Nanobody substitutions against an Azospirillum DUF4089 protein

This site asks a binder to cover nonpolar surface that lies right beside acidic side chains, which are costly to take out of water without a polar partner. The target is a DUF4089 domain-containing protein from Azospirillum, possibly a single domain of it, and the binder is a nanobody of 114 residues. All structures and binding outcomes here come from computational prediction rather than experiment.

Target sequence: MPIRYDADLARFEAACTVEDALPLAEWLEATAVPRVDLSACTELHTALLQLLMAARPVVAAGPEDAFLGRVIPLPPTGP

Starting nanobody: QVQLVESGGGLVQVGGSLRLSCVVSGSTGSYNILGWYRQAPGKRREMVADIFSSGYTNYAGSVKGRFTISRDNAKKTSYLQMNNVKPEDTGVYYCRLLNREDYWGQGTQVTVSS

Modelled complex:
């Protein structure tokens, strides 16, 4: 699975597609203070981006991929 | 009040099988995640498996293909079927419910012997 969920942290790994949308939506709803790690994400389907924009989880690490870093408007939340 | 009660732990031989159960008393909420975590002595608690209310499942790599998580939403119960157990599966297994709040059971000991 390209998204791995561990408590309040979701790690996006490799290509994340529309098939990940339902579990991501459920996890975002179930988690009071969701945190996401985008560092290993290489592709992010628009449906997933829309879920992240709506929920505005804590971004523990932004994408290391330069293109995704330019198109994802959710900067990492410190430190 | 939400309480989680684990059962089914015990002694199991290497290569054997064991089934853990977790019953939730109280409200689970509409969107929730039931999970199993484990902790071996001297190690951090680690995720074993999660199952979402829709049936979507998530497994740690070390147990994938050997363990199966399932749930019965009507009974508010999750199950962890442990097959082909190995010595490294020894530890205390904790049931977890996430529904905006984070709830844990008290744990059930699983000991894998040769």
């Amino acid at each position: 699975m390209p998204i791995r969920y561990d408590a309040d942290l979701a790690r996006f790994e490799a290509a994340c597609t529309v098939e990940d949308a339902l579990p991501l939506a459920e996890w975002l709803e179930a988690t009071a203070v969701p945190r996401v790690d985008l560092s290993a994400c290489t592709e992010l389907h628009t449906a997933l981006l829309q879920l992240l924009m709506a929920a505005r989880p804590v971004v523990a690490a932004g994408p290391e991929d330069a293109f995704l870093g330019r198109v994802i408007p959710l900067p990492p939340t410190g430190p | 009040q939400v309480q989680l009660v684990e059962s089914g732990g015990g002694l199991v031989q290497v290569g054997g099988s064991l089934r853990l159960s977790c019953v939730v008393s109280g409200s689970t909420g509409s969107y929730n995640i039931l999970g199993w975590y484990r902790q071996a002595p001297g190690k951090r608690r680690e995720m074993v498996a999660d199952i979402f209310s829709s049936g979507y499942t998530n497994y740690a790599g070390s147990v994938k293909g050997r363990f199966t998580i399932s749930r019965d939403n009507a009974k508010k119960t999750s199950y962890l079927q442990m097959n082909n157990v190995k010595p490294e599966d020894t530890g205390v297994y904790y049931c977890r419910l996430l529904n905006r709040e984070d709830y844990w059971g008290q744990g059930t000991q699983v000991t894998v012997s040769s």

Numbering runs sequentially along each chain and follows no antibody scheme. The site comprises a target helix carrying P23, E26, W27, E29 and A30, a strand carrying Y5 and D6, and loop residues A7, D8, T31 and A32. Each design is built on and compared with the parent, the best design up to that point.

If the binder takes on F52I and N58W in CDR2, its engagement with the target is predicted to be greatly impaired. In the parent, F52 rests against target Y5, P23, E26 and W27, while N58 touches target M1 and hydrogen-bonds to the Y5 backbone. The variant cannot be placed reliably, and either the lost ring or the bulky tryptophan could be responsible.

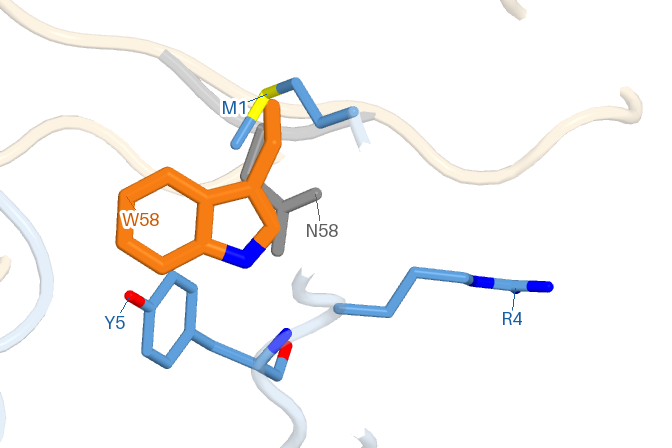
N58W laid onto the parent's pose, with the old side chain gray, the new one orange and target M1, R4 and Y5 blue. Each close-up shows one of several predicted models, with close polar atoms joined by dashes; the discussion ignores those that don't recur across predictions.

Modeled next are Y31I in CDR1 and N99Q in CDR3, which appear to leave binding about unchanged. Binder Y31 lies against target E29, and isoleucine contacts E26 as well. Position 99 only grazes target A30 with either amide. The parent stays.

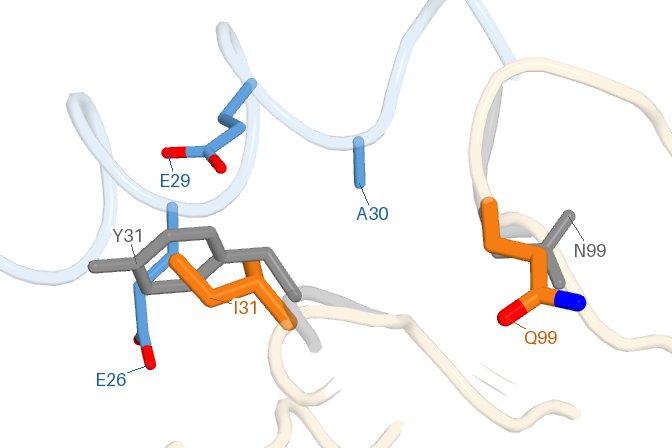
Y31I and N99Q with target E26, E29 and A30.

Once Y56L in CDR2 and L98Y in CDR3 are made, the binder is expected to grip far more loosely. The parent's Y56 covers target M1 and P23, and its L98 sits against target A30 and T31. One position loses a ring and the other gains one, but with no trustworthy pose their effects cannot be separated.

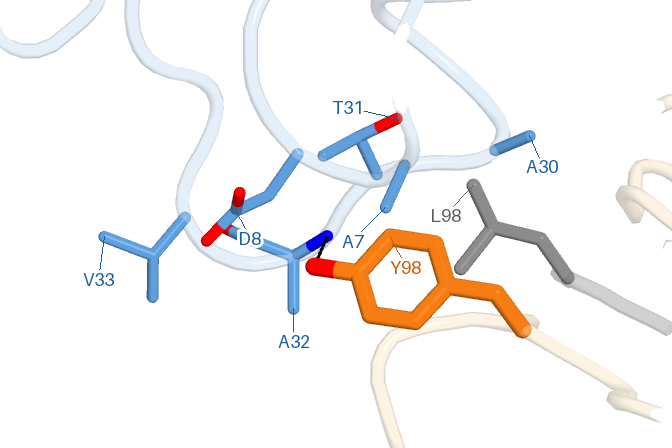
L98Y with target A7, D8, A30, T31, A32 and V33.

With S53Y and Y56K in CDR2, predicted engagement is impaired. Binder S53 hydrogen-bonds to target E26, a bond that the much longer tyrosine may be unable to reproduce. Lysine brings charge to where Y56 meets nonpolar target M1 and P23. Both explanations are tentative because the variant's position is uncertain.

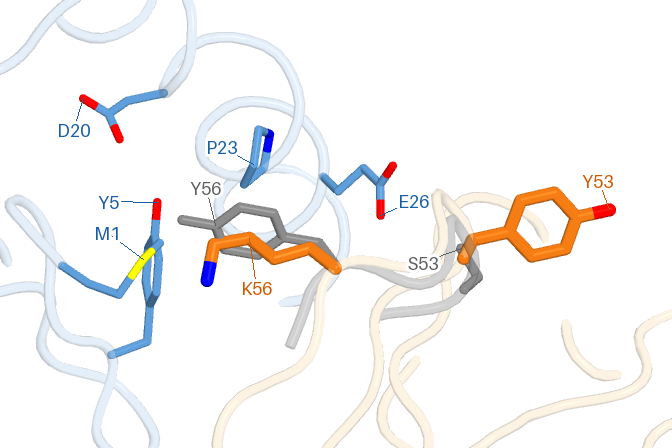
Y56K and S53Y with target M1, Y5, D20, P23 and E26.

This design models I33D in CDR1 and L98N in CDR3, and binding appears greatly weakened. Binder I33 lies on target W27 and A30, with L98 alongside on A30 and T31. No dependable pose emerges. Short polar side chains may cover this patch poorly, and aspartate adds negative charge to an already acidic site.

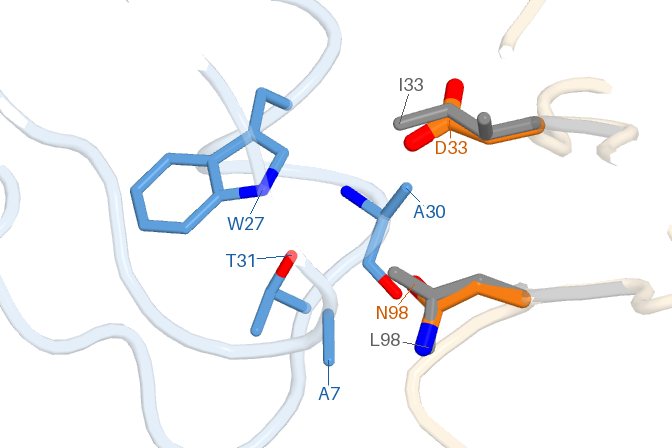
I33D and L98N laid onto the parent's pose, with target A7, W27, A30 and T31.

After L98I, the binder is predicted to hold on about as tightly as the parent. Isoleucine only brushes target A30, whereas leucine rests on A30 and T31. Binder Y31 gains contact with target E26, while N58 loses its bond to the target Y5 backbone and R96 leaves target A7. Leucine's particular fit seems to matter little, and the substitution is not kept.

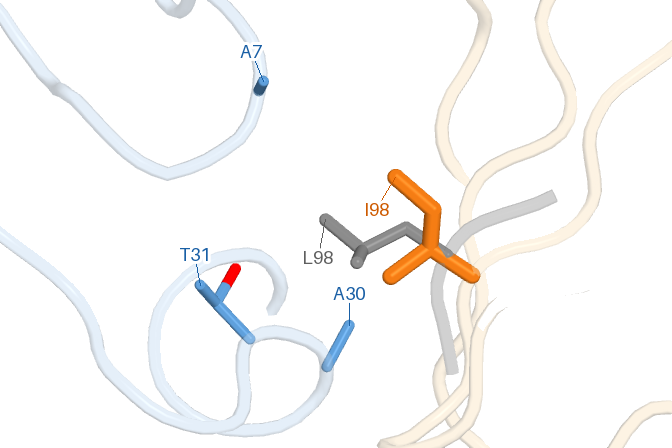
L98I with target A7, A30 and T31.

If the binder takes on S54G and Y56F in CDR2, its engagement will likely be enhanced. Glycine gives up the serine hydroxyl's bond to target E26 but retains the backbone bond. Phenylalanine keeps target M1 and P23 and adds Y5, so a ring without a hydroxyl may suit this surface better. Binder Y31 picks up target E26, while the N58 bond to target Y5 and the R96 packing against A7 lapse. Neither substitution is isolated, and the pair becomes the parent.

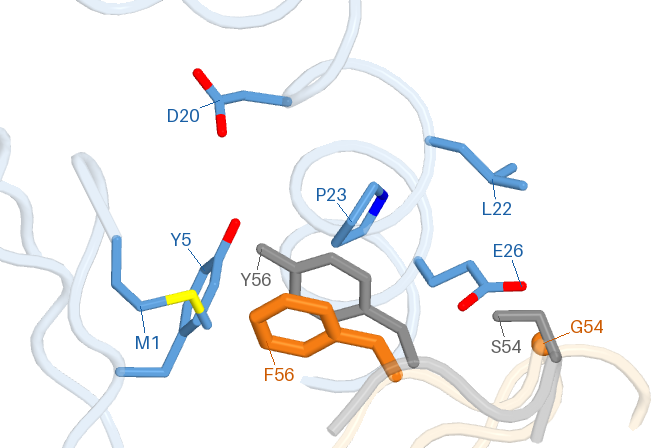
Y56F and S54G with target M1, Y5, D20, L22, P23 and E26.

Modeling F52T with F56L suggests greatly impaired binding. The parent's F52 meets target Y5, P23 and W27, and F56 meets M1, Y5 and P23. The variant finds no convincing placement, plausibly because smaller side chains cannot replace these flat faces against the target's proline and aromatic rings.

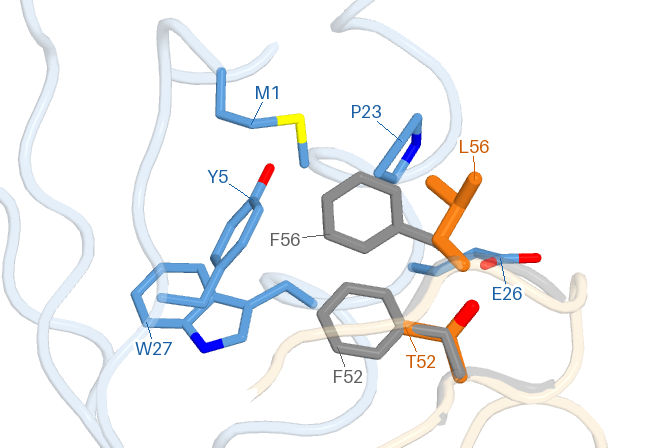
F52T and F56L laid onto the parent's pose, with target M1, Y5, P23, E26 and W27.

Once T57Q in CDR2 and R100Y in CDR3 are made, the computed grip is far looser. Binder T57 has no consistent target contact. R100 hydrogen-bonds to the target E29 backbone, rests on A30 and pairs its own backbone with that of A30. Losing arginine at the helix end is the likelier cause, though the variant's pose is unresolved and T57Q could disturb its loop.

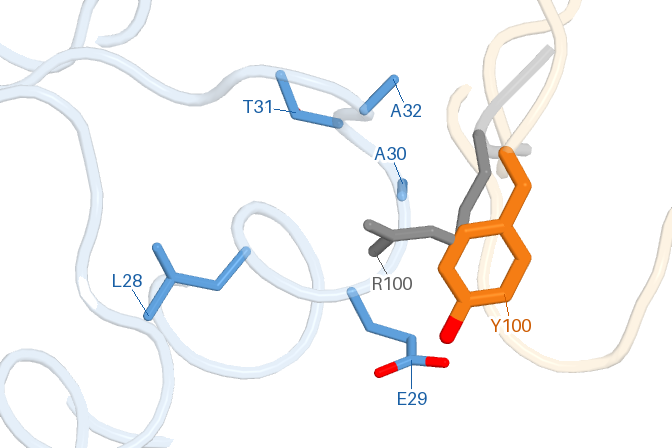
R100Y laid onto the parent's pose, with target L28, E29, A30, T31 and A32.

Given I33V and, in CDR3, R96K, the binder's engagement is expected to fall sharply. Valine trims a methyl group from the side chain covering target W27 and A30. Lysine preserves the charge of R96, which only skims target A7. No reliable pose results, and the parent's contacts do not explain so large an effect from such conservative substitutions.

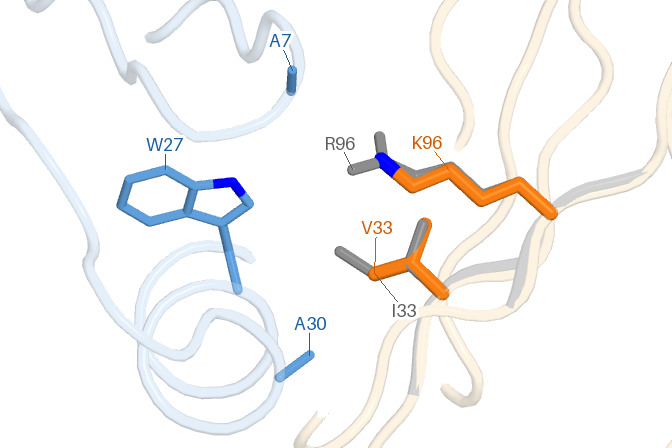
I33V and R96K laid onto the parent's pose, with target A7, W27 and A30.

Here F52L and R100E are modeled, and they appear to weaken binding severely. Leucine removes the ring facing target Y5, P23 and W27. Glutamate cannot donate the side-chain bond that arginine offers the target E29 backbone, and it may be repelled by nearby acids. Either could account for the lack of a credible pose.

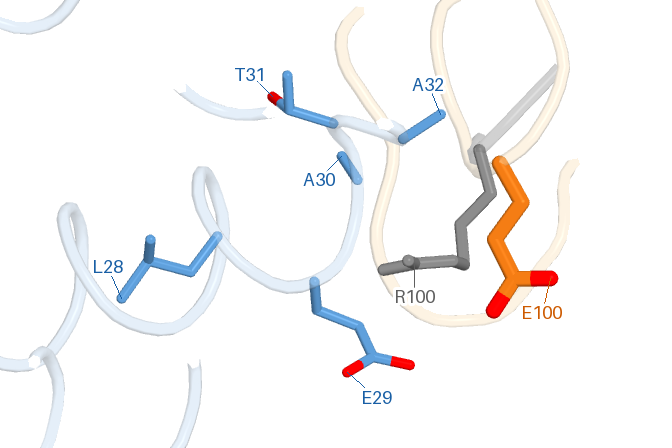
R100E laid onto the parent's pose, with target L28, E29, A30, T31 and A32.

Once L98K is made, the binder is predicted to grip far more tightly. Lysine keeps leucine's contact with target A30 and T31, and adds a salt bridge to D8 and hydrogen bonds to T31 and the A7 backbone. Its hydrocarbon stem apparently does leucine's job while its charged tip reaches polar partners. Binder R96 now also forms a salt bridge with target D8, framework Y37 settles against A7, and N58 regains its bond to the Y5 backbone. This design becomes the parent.

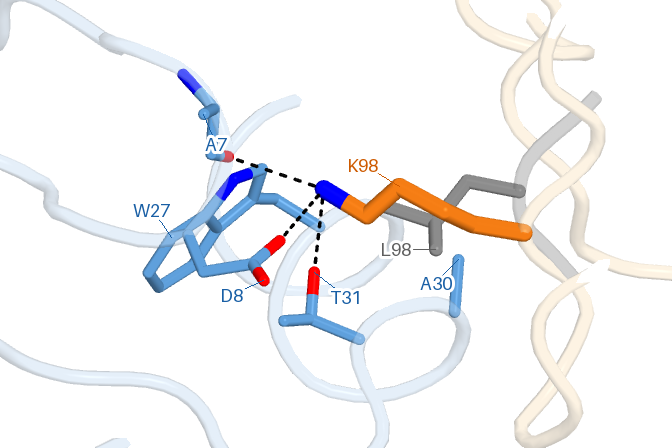
L98K with target A7, D8, W27, A30 and T31.

If the binder takes on N99Q alone, its engagement will likely be impaired. Binder N99 scarcely meets target A30, whereas Q99 forms a backbone-to-backbone hydrogen bond with it. That added bond does not explain the loss, and the parent keeps asparagine.

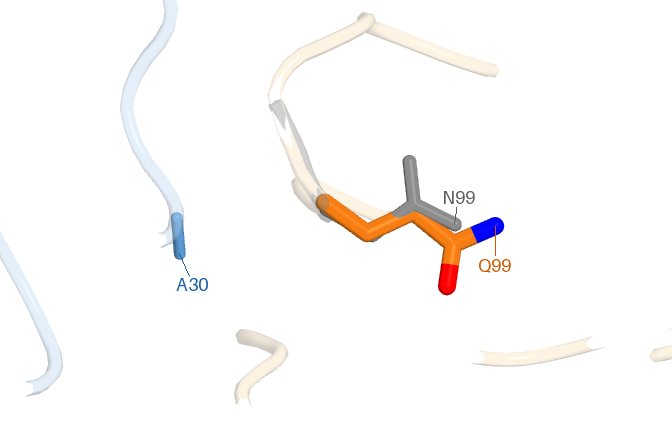
N99Q with target A30.

What is modeled in this case is N99L, and it appears to impair binding greatly. Leucine, like asparagine, only grazes target A30, but other contacts move. Binder R100 gains bonds to the backbones of target T31 and A32, while R96 loses its salt bridge to D8, Y37 its packing against A7 and N58 its packing against Y5. Asparagine may therefore help set the shape of CDR3.

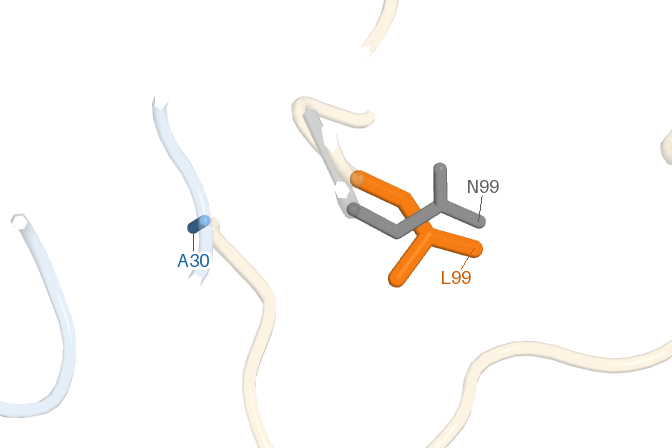
N99L with target A30.

With Y31I and G54S made, the binder is expected to grip more tightly. Isoleucine contacts target E26 and E29, where this parent's tyrosine meets only E29. Serine restores a side-chain hydrogen bond to E26 alongside the backbone bond. The pair is carried forward, and although neither can be credited alone, the result hints that the earlier gain owed more to Y56F than to S54G.

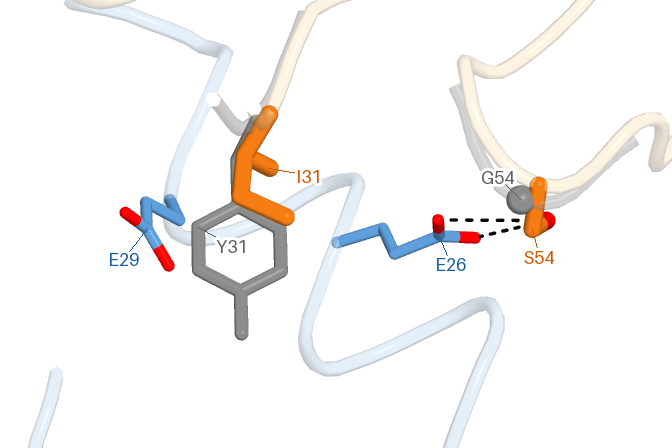
Y31I and G54S with target E26 and E29.

If the binder takes on N32F in CDR1 and F52K, its predicted engagement is greatly impaired. Binder N32 lies at the fringe of target A30, while F52 nests among target Y5, P23, E26 and W27. The variant has no settled pose. Lysine may suit this largely nonpolar surface poorly despite E26, and the new phenylalanine could also perturb CDR1.

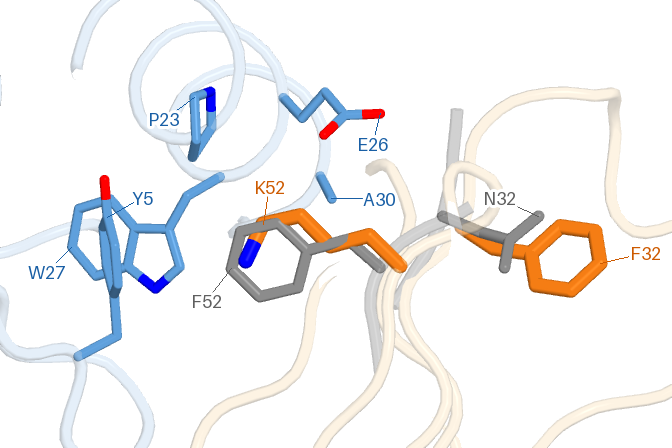
F52K and N32F laid onto the parent's pose, with target Y5, P23, E26, W27 and A30.

Modeled together, F52K and N58G appear to weaken binding drastically. Along with the ring at binder position 52, this removes the asparagine that lies against target Y5 and bonds to its backbone. Again the binder cannot be placed with confidence, consistent with a need for F52, though glycine may share the cost.

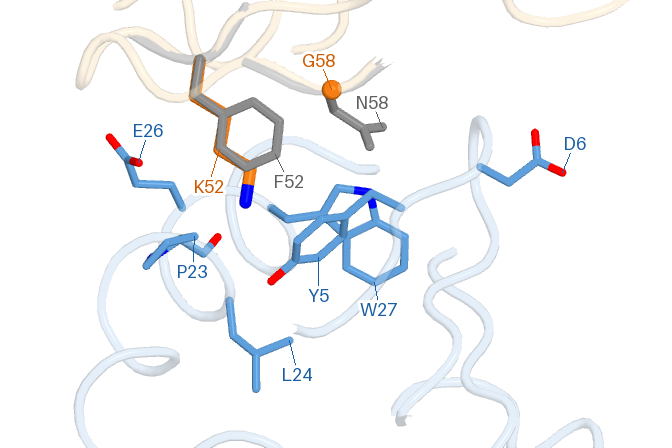
F52K and N58G laid onto the parent's pose, with target Y5, D6, P23, L24, E26 and W27.

The best design overall carries Y31I, Y56F and L98K, with position 54 back at serine. It has a confidently modeled interface and is predicted to bind far better than the start.

Final nanobody: QVQLVESGGGLVQVGGSLRLSCVVSGSTGSINILGWYRQAPGKRREMVADIFSSGFTNYAGSVKGRFTISRDNAKKTSYLQMNNVKPEDTGVYYCRLKNREDYWGQGTQVTVSS

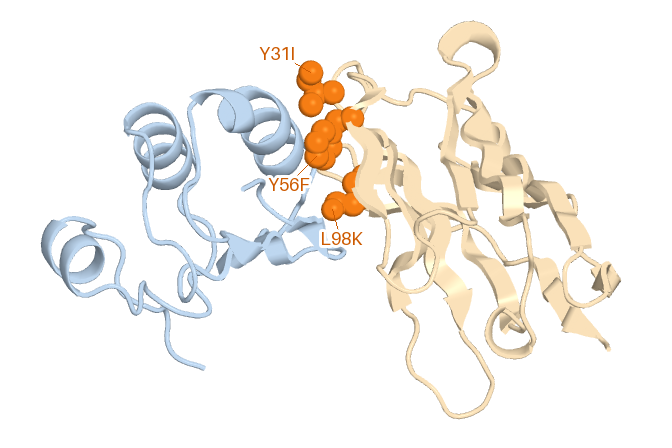
The final complex, with the target pale blue, the binder pale orange and side chains that differ from the start as orange spheres.

The predictions favor a nonpolar core with polar partners around it. Binder F52 and F56 present aromatic faces to target Y5 and P23, and F52 and I33 cover W27. Binder S53 and S54 supply small hydrogen-bond donors to target E26, with I31 lying against E26 and E29, and N58 bonds to the target Y5 backbone. The clearest single gain comes from a long, positive side chain at binder position 98, which crosses target A30 and T31 and joins R96 at D8. Binder R100 holds the backbone at the helix end.

The models also favor keeping N99 despite its slight contact, since both replacements tested alone lower predicted binding. They argue against removing the rings at binder positions 52 and 56, shrinking or charging I33, and replacing R96 or R100, although these cautions rest on paired substitutions. Further negative charge near target D8 looks unpromising, as binder D102 already sits close to it.